# Binder residues and their partners on a C2185-like N-terminal domain

The target is the C2185-like N-terminal domain-containing protein from Bacillales, and the binder is a nanobody, numbered sequentially along its chain.

Target sequence: MSKYRCIIWGTGIDYDTHINLIKYQELIGDIEIVGVTSNQAIYQKVDQIPFISKQDLRNIEFDLLIVASRKFFLEIQKEAVSLGMDHENVVNIKIFSLPNFNIDKYMHIQKSKISIFSNNCWGGLNL

Starting binder sequence: QVQLVESGGGLVQAGGSLRLSCAASGYTSSINAMGWFRQAPGKEREGVAAMFLGGGSTLYADSVKGRFTISRDKGKNTVYLQMDSLKPEDTATYYCAASSRGHLSRSADHWGQGTQVTVSS

The two are predicted to dock like this:
């Protein structure tokens, strides 16, 4: 069973630089790439991955949005949240370059930070 | 349609070598990734090696890196898995997989019937 169904937002240089790290996660069964999306009016098909318009994202079942733009991560995160995504499920593509990266561990820590703050607790797992 | 035919499995002693082959036929121009998965009894099918035909890059599971090599025959849609320094833990049914996408997962479009590899201690 694939653990995280993912859509990649952006197909530029940050995609090109990191895509093989994501393909590795797919090979080992931790991720499944469902589609790509973009802010561009003209899109190019990359790696034969289906293009999914931003408007169609809410009609697609997926677990994680991977933002392939270091410069515009916050702006794209805000746009994704405005389209109905939970901000904790929007990640920067650079996280896949972390040493010994594991998506389950990363997401568990991210959600634990949010839960700790919601319960007014100090002290939790930090990356 | 695409058809995948594996060959080269068998019994081998630990430390030995085997070479698996996977020949693709049919609408092979639609194939953009090929590779190998394996499944041991009671376990999930896991990825072993992938080759992405558009860029020629390869990826390997950590458990086989340095021991297994994926390669292809340039004039044919045939991929090979050279398995060296085999261990009993490599015992599994090995499946060839192909995808019309530039990526490969357990949701690949096409699968072979599998070939058994058994490594005795």
């Amino acid at each position: 069973m694939s653990k995280y169904r993912c859509i990649i937002w952006g197909t530029g240089i940050d995609y090109d630089t990191h895509i093989n790290l994501i393909k590795y996660q797919e090979l080992i069964g931790d991720i499944e790439i469902v589609g790509v999306t973009s802010n561009q009016a003209i899109y190019q098909k990359v790696d034969q991955i289906p293009f999914i318009s931003k408007q169609d994202l809410r009609n697609i079942e997926f677990d994680l949005l991977i933002v392939a733009s270091r410069k515009f991560f916050l702006e794209i995160q805000k746009e994704a949240v405005s389209l109905g995504m939970d901000h904790e499920n929007v990640v920067n593509i650079k996280i896949f370059s972390l040493p010994n990266f594991n998506i389950d561990k990363y997401m568990h820590i991210q959600k634990s930070k949010i839960s700790i703050f919601s319960n007014n607790c100090w002290g939790g797992l930090n990356l | 349609q695409v058809q995948l035919v594996e060959s080269g499995g068998g019994l081998v002693q630990a430390g030995g070598s085997l070479r698996l082959s996977c020949a693709a036929s049919g609408y092979t121009s639609s194939i953009n990734a090929m590779g190998w998965f394996r499944q041991a009894p009671g376990k999930e099918r896991e990825g072993v090696a992938a080759m992405f035909l558009g860029g020629g890059s390869t990826l390997y599971a950590d458990s086989v890196k340095g021991r297994f090599t994926i390669s292809r025959d340039k004039g044919k849609n045939t991929v090979y898995l050279q398995m060296d320094s085999l261990k009993p833990e490599d015992t599994a049914t090995y499946y060839c997989a192909a995808s019309s996408r530039g990526h490969l997962s357990r949701s690949a479009d096409h699968w072979g019937q599998g070939t058994q590899v058994t490594v005795s201690s």

Every structure and every binding outcome below is computed by a structure prediction model; none has been measured in the laboratory.

## Position 102 in CDR3, with partners in all three loops

Q: Trial 1 makes two mutations in the binder's CDR3: tyrosine in place of Gly102 and isoleucine in place of Arg106. What is the predicted effect on binding?

A: Decline, and a large one. In the starting design, Gly102 uses its backbone to hydrogen-bond with the target's Lys23 and Asp47, while the Arg106 side chain hydrogen-bonds to the backbone of target Met1 and Gly29. With both mutations, the model finds no binding position it trusts. Tyrosine's bulk may crowd the close backbone contact at 102, but the pair cannot be separated. The starting design stays the current lead.

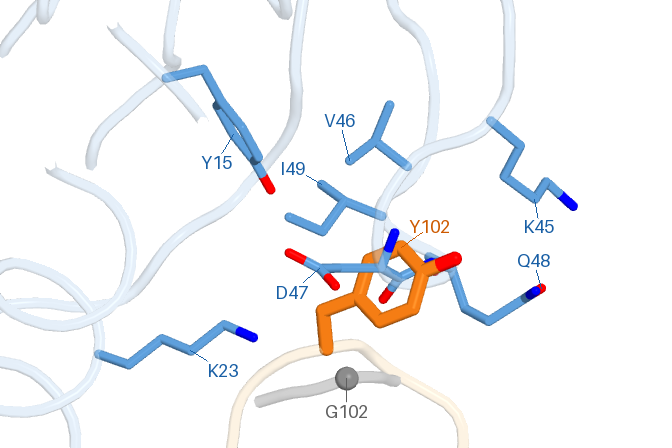
Tyrosine in place of Gly102, laid onto the earlier design's pose, with the old side chain in gray, the new one in orange and target residues including Lys23, Asp47 and Ile49 in blue. Dashes in these pictures mark polar contacts in a single prediction; the discussion ignores those that don't recur across predictions.

Q: Trial 2 puts phenylalanine in place of Leu59, in CDR2, and proline in place of Gly102. Is the pair predicted to be good or bad for binding?

A: Bad, by a wide margin. Leu59 lies against target Lys23 and Tyr24 in the lead, and Gly102 makes its two backbone hydrogen bonds. Neither set of contacts survives in a dependable predicted complex. Proline's ring restricts the backbone, which plausibly disturbs a position that works through its backbone. Phenylalanine's share of the loss is unknown, and the lead is unchanged.

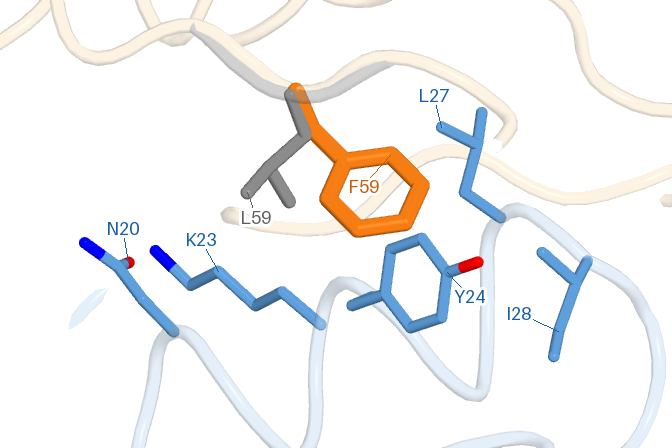
Phenylalanine in place of Leu59, laid onto the earlier design's pose, near target Lys23, Tyr24 and Leu27.

Q: Trial 3 places tyrosine at Leu59 and arginine at Gly102. Do these mutations weaken or strengthen the predicted binding?

A: They weaken it greatly. The lead's leucine rests on target Lys23 and Tyr24, and its glycine brings the backbone close to Lys23 and Asp47. With tyrosine and arginine there, the predicted complex loses its definition. Arginine could in principle attract the negative Asp47, so its size is the likelier problem at 102, though tyrosine at 59 may also contribute. The lead stands.

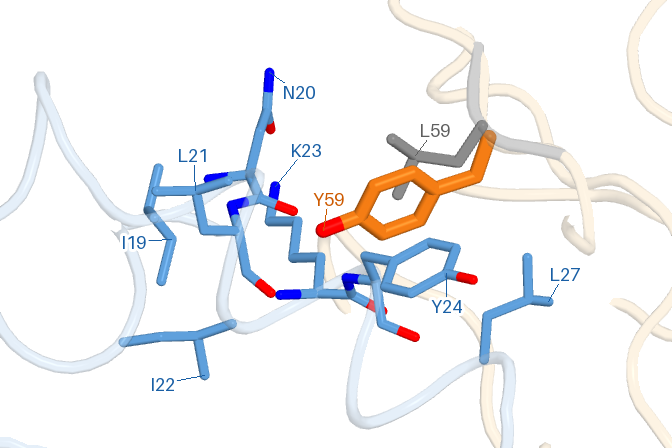
Tyrosine in place of Leu59, laid onto the earlier design's pose, near target Ile19, Lys23, Tyr24 and Leu27.

Q: Trial 4 introduces phenylalanine twice, in place of Asn32 in CDR1 and in place of Gly102 in CDR3. Is this variant a stronger or weaker predicted binder than the current lead?

A: Much weaker. Asn32 touches target Gln48 in the lead, next to the Asp47 that Gly102 engages through its backbone. The double mutant gives no reliable placement on the target. Two large aromatic side chains may be too much for this area, but the trial cannot say which one does the harm. Neither is kept.

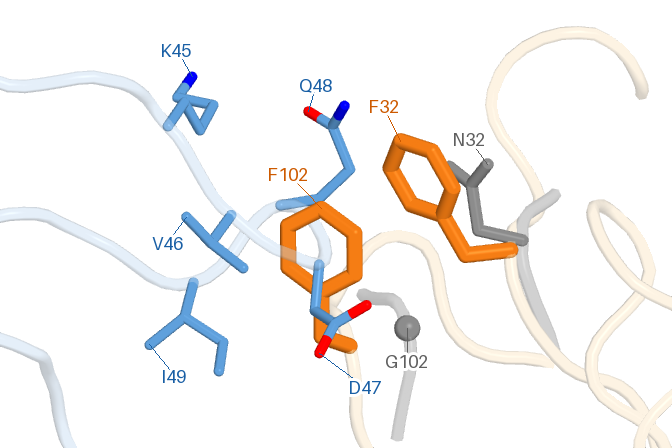
Phenylalanine in place of both Asn32 and Gly102, laid onto the earlier design's pose, near target Asp47, Gln48 and Ile49.

Q: Trial 5 puts methionine in place of Arg101 and threonine in place of Gly102. How is binding predicted to change?

A: Improvement, and a large one. Arg101 had leaned on target Pro50; Met101 leans on Ile49 instead, a match of two nonpolar side chains. Thr102 keeps both backbone hydrogen bonds, to Lys23 and Asp47, and its small side chain adds contact with Asp47. Nearby, His103 gains a hydrogen bond to Asp47 and contact with Ile19, while losing Ile33. The two mutations share the credit, and both carry forward in the new lead.

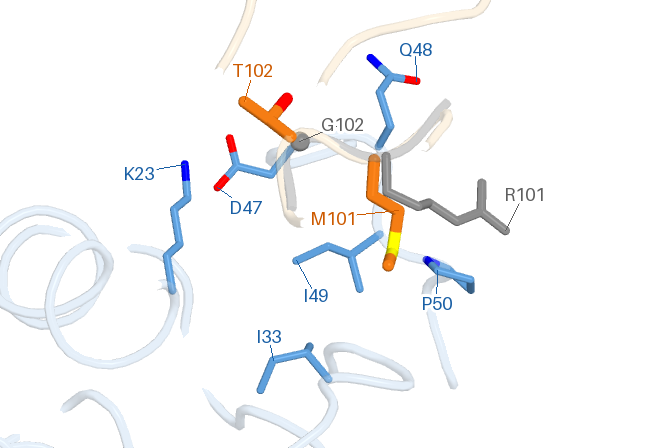
Methionine in place of Arg101 and threonine in place of Gly102, with target Lys23, Asp47, Gln48, Ile49 and Pro50.

## CDR1, CDR2 and the far side of CDR3

Q: Trial 6 puts tyrosine in place of Asn32 and tyrosine in place of His103. Good or bad for predicted binding?

A: Bad, and severely so. Asn32 now has only slight contact with target Gln48, whereas His103 is busy: it touches Ile19, Lys23, Glu26, Asp47 and Ile49, and hydrogen-bonds to Glu26 and Asp47. The variant yields no trustworthy complex. Tyrosine is larger than histidine and may not fit among so many neighbours, but the change at 32 is not excluded as a cause. The lead is kept.

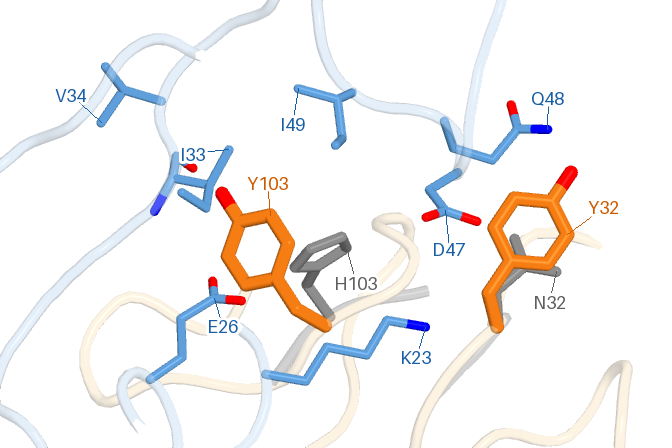
Tyrosine in place of His103 and of Asn32, laid onto the earlier design's pose, near target Lys23, Glu26, Asp47, Gln48 and Ile49.

Q: Trial 7 makes a single mutation, lysine in place of Ser107 in CDR3. Does it weaken or strengthen predicted binding?

A: It weakens it sharply, and here one mutation bears the whole loss. Ser107 sits against target Glu32 and hydrogen-bonds to it. Lysine's positive charge might seem suited to a glutamate, yet the model no longer docks the binder with any certainty. The likelier obstacle is length, since lysine is far bigger than serine. Ser107 remains.

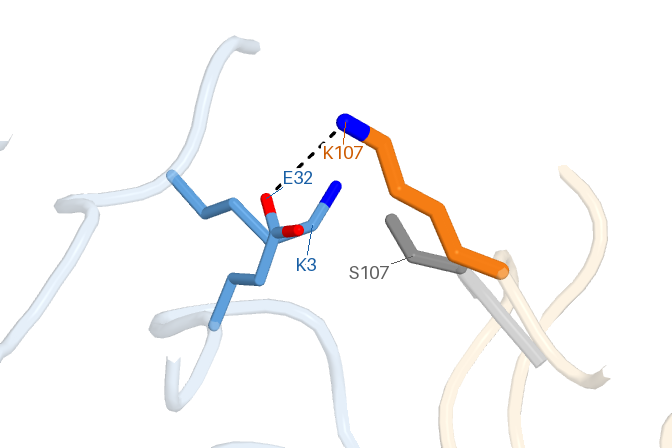
Lysine in place of Ser107, with target Lys3 and Glu32.

Q: Trial 8 combines phenylalanine in place of Asn32 with threonine in place of Leu59. Is the result a stronger or weaker predicted binder than the current lead?

A: Far weaker. Leu59 covers target Lys23 and Tyr24; threonine is smaller and more polar, so it probably offers less nonpolar surface there. Asn32 has little contact to lose, but phenylalanine adds bulk beside Gln48. The interface is no longer predicted with any assurance, and the blame cannot be divided. Both original residues stay.

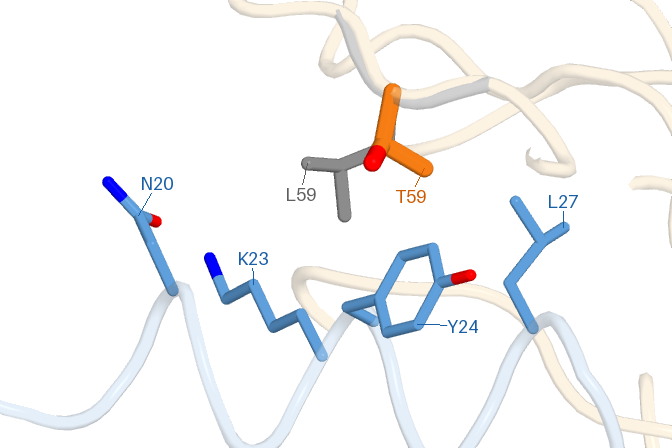
Threonine in place of Leu59, laid onto the earlier design's pose, near target Asn20, Lys23, Tyr24 and Leu27.

## His103 and its neighbours

Q: Trial 9 changes adjacent CDR3 residues, with leucine in place of Thr102 and lysine in place of His103. What happens to predicted binding?

A: Decline, again large. Thr102 holds Lys23 and Asp47 through its backbone and touches Asp47 with its side chain; His103 bonds to Glu26 and Asp47. The variant has no well-defined predicted complex. Lysine could still attract those two acids, but it would also bring positive charge close to target Lys23, a possible source of repulsion. Leucine's part is unresolved, and the lead does not change.

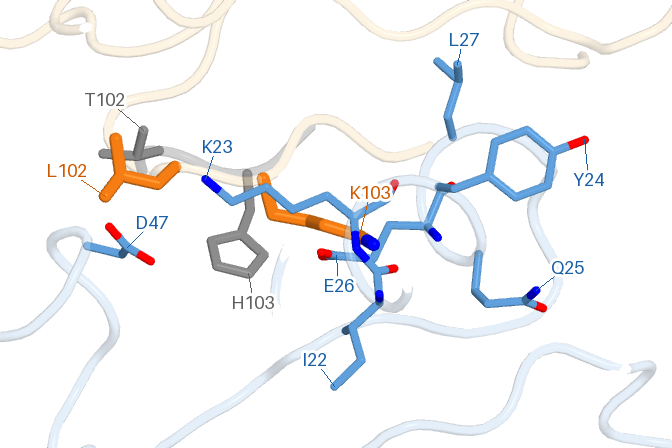
Lysine in place of His103 and leucine in place of Thr102, laid onto the earlier design's pose, near target Lys23, Glu26 and Asp47.

Q: Trial 10 puts asparagine in place of His103 and leucine in place of Arg106. Is this good or bad for predicted binding?

A: Bad, by a large margin. Asparagine can form hydrogen bonds, but it is smaller than histidine and may not reach all of Ile19, Lys23, Glu26, Asp47 and Ile49. At 106, leucine cannot replace arginine's side-chain hydrogen bond to the backbone of target Gly29. The predicted binding arrangement is lost, with neither mutation singled out. Neither is adopted.

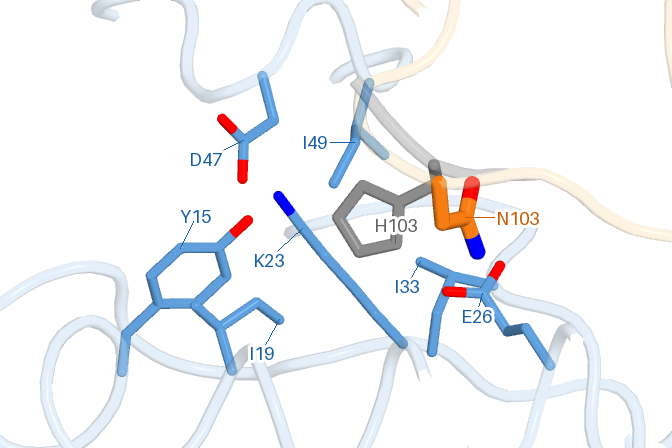
Asparagine in place of His103, laid onto the earlier design's pose, near target Ile19, Lys23, Glu26, Asp47 and Ile49.

Q: Trial 11 puts tyrosine in place of His103 and histidine in place of Ser105. Do they weaken or strengthen predicted binding?

A: They weaken it heavily. Both original residues touch target Glu26, His103 with a hydrogen bond and Ser105 by simple contact. Both replacements are larger, so crowding around Glu26 is a reasonable suspicion, but the model offers no firm pose in which to check it. The lead keeps His103 and Ser105.

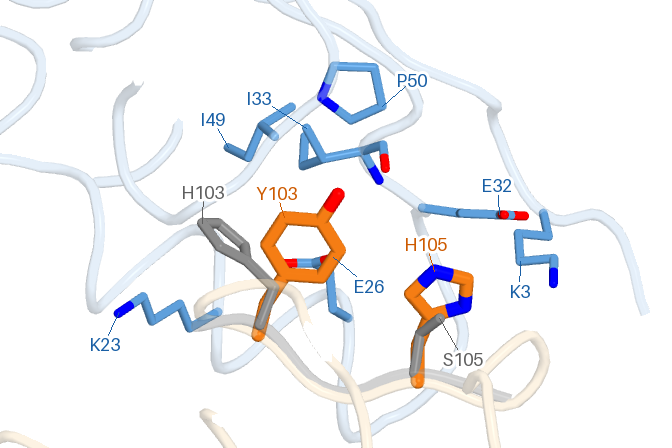
Tyrosine in place of His103 and histidine in place of Ser105, laid onto the earlier design's pose, near target Lys23, Glu26, Glu32 and Ile49.

## CDR2 and position 106

Q: Trial 12 changes two neighbours in CDR2, with tyrosine in place of Phe52 and phenylalanine in place of Leu53. Is the variant a stronger or weaker predicted binder than the current lead?

A: Stronger, by a clear step. Tyr52 lies on target Lys23 just as Phe52 did, keeping an aromatic ring there. Residue 53 has no lasting contact with the target before or after. The listed contacts therefore do not explain the gain, and it belongs to the pair. Tyr52 and Phe53 join the lead.

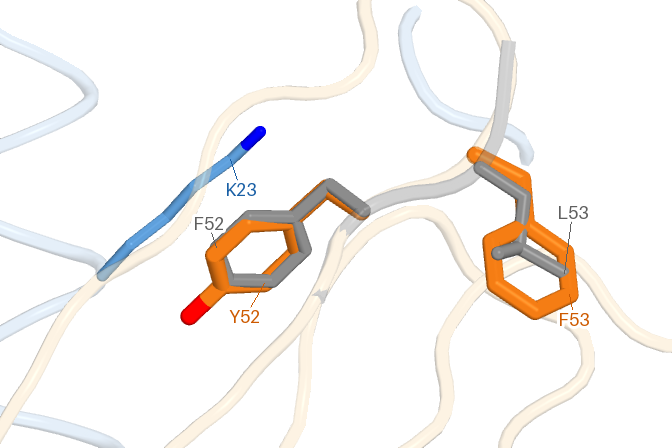
Tyrosine in place of Phe52 and phenylalanine in place of Leu53, with target Lys23.

Q: Trial 13 puts phenylalanine in place of Leu59 and lysine in place of Arg106. What verdict describes the predicted effect?

A: Decline, and a steep one. Leu59 still rests on target Lys23 and Tyr24, and Arg106 still hydrogen-bonds to the backbone of Gly29. Lysine preserves the positive charge at 106, so charge loss cannot be the reason. Phenylalanine's extra bulk at 59 is one candidate, unproven because the mutations came together. The complex is left without a credible pose, and the lead is unchanged.

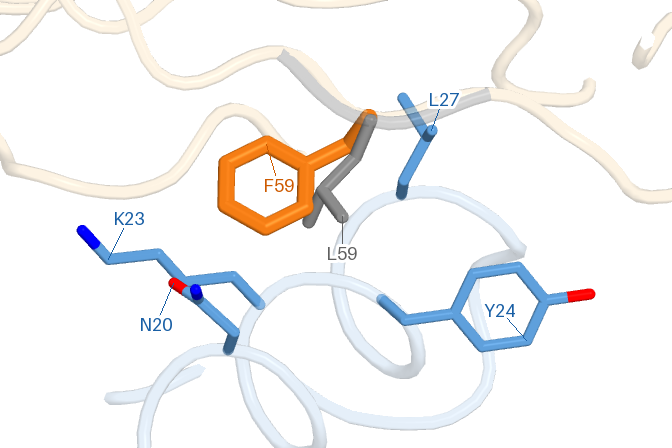
Phenylalanine in place of Leu59, laid onto the earlier design's pose, near target Asn20, Lys23, Tyr24 and Leu27.

Q: Trial 14 tests leucine in place of Arg106 alone. Good or bad for predicted binding?

A: Good, a plain improvement. Yet Arg106 gives up its hydrogen bond to the backbone of target Gly29, and Leu106 only grazes Lys3 and Gly29. The contacts do not account for the gain; at most, they suggest that arginine's hydrogen bond is dispensable. The result also makes asparagine at 103 the likelier culprit in trial 10, although the lead has changed since then. Leu106 is carried forward.

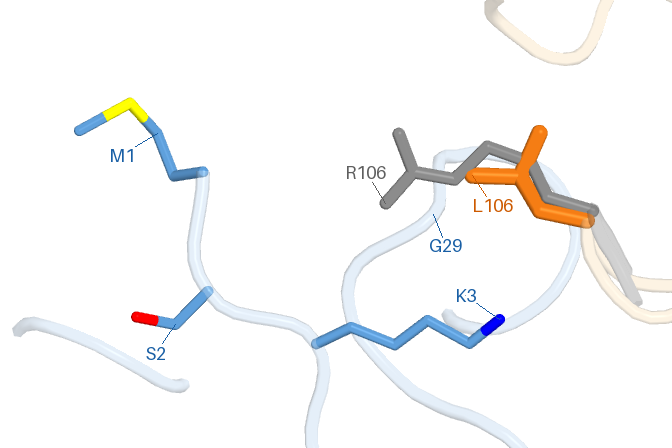
Leucine in place of Arg106, with target Met1, Ser2, Lys3 and Gly29.

## CDR3 from 104 to 107

Q: Trial 15 returns arginine to position 106, in place of Leu106, and puts valine in place of Ser107. Does this weaken or strengthen predicted binding?

A: It weakens it, plainly but less drastically than many changes above. Arg106 regains hydrogen bonds to the backbone of target Met1 and Gly29. Val107 still touches Glu32, but Ser107's hydrogen bonds to Lys3 and Glu32 are gone, as expected for a nonpolar side chain. Either mutation could contribute, and Leu106 and Ser107 stay in the lead.

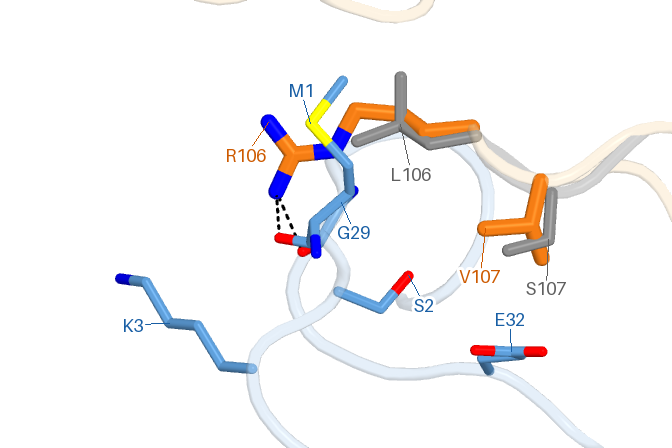
Arginine in place of Leu106 and valine in place of Ser107, with target Met1, Lys3, Gly29 and Glu32.

Q: Trial 16 puts alanine in place of Leu104, on its own. Is this a stronger or weaker predicted binder than the current lead?

A: Much weaker. Leu104 has only marginal contact with target Glu26 and Leu27, so the contacts alone do not explain so large a fall. Alanine removes most of the nonpolar side chain, which may matter more to the loop than to the target surface. The model loses its confident placement, and Leu104 stays.

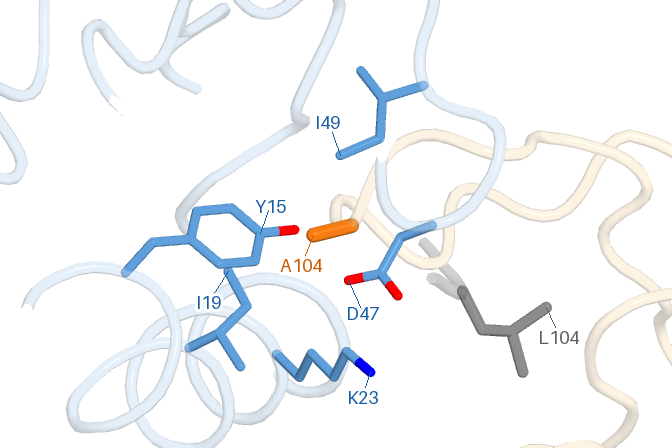
Alanine in place of Leu104, laid onto the earlier design's pose, near target Tyr15, Ile19, Lys23, Asp47 and Ile49.

## The best design

The best predicted design is the lead from trial 14, carrying Tyr52, Phe53, Met101, Thr102 and Leu106. Its predicted binding is far better than that of the starting design.

Final binder sequence: QVQLVESGGGLVQAGGSLRLSCAASGYTSSINAMGWFRQAPGKEREGVAAMYFGGGSTLYADSVKGRFTISRDKGKNTVYLQMDSLKPEDTATYYCAASSMTHLSLSADHWGQGTQVTVSS

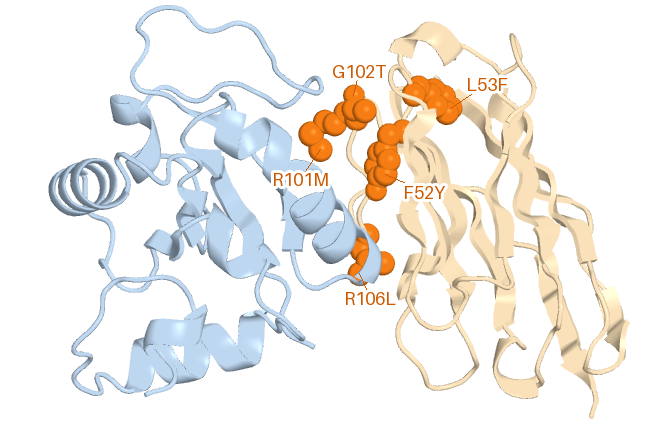
The whole final complex, with the target in pale blue, the binder in pale orange and the side chains that differ from the start as orange spheres.

## What this target wants from a binder

The predictions favor a CDR3 centred on target Lys23, Glu26 and Asp47. Position 102 should keep its backbone hydrogen bonds to Lys23 and Asp47 and carry a small side chain: glycine serves, and threonine came with a large gain alongside Met101. Tyrosine, phenylalanine, arginine, proline and leucine all failed there in the model, though always with a partner mutation. Met101 suits the nonpolar patch at Ile49.

His103 is best kept. Tyrosine, lysine and asparagine all accompanied large predicted losses, though never alone. Ser107 should stay small and polar beside Lys3 and Glu32; lysine is clearly disfavored, and valine is doubtful. Leu104 deserves protection despite its faint contact. At 106, leucine is favored over arginine for reasons the contacts do not show.

In CDR2, an aromatic residue at 52 suits Lys23, and Leu59 looks like the safe choice over Lys23 and Tyr24, since phenylalanine, tyrosine and threonine all appeared in failed pairs. Large aromatics at Asn32 carry the same warning and the same doubt. Gly47, with its backbone bond to Leu27, and Asp62, bonded to Tyr24, were never varied; keeping them is the cautious course.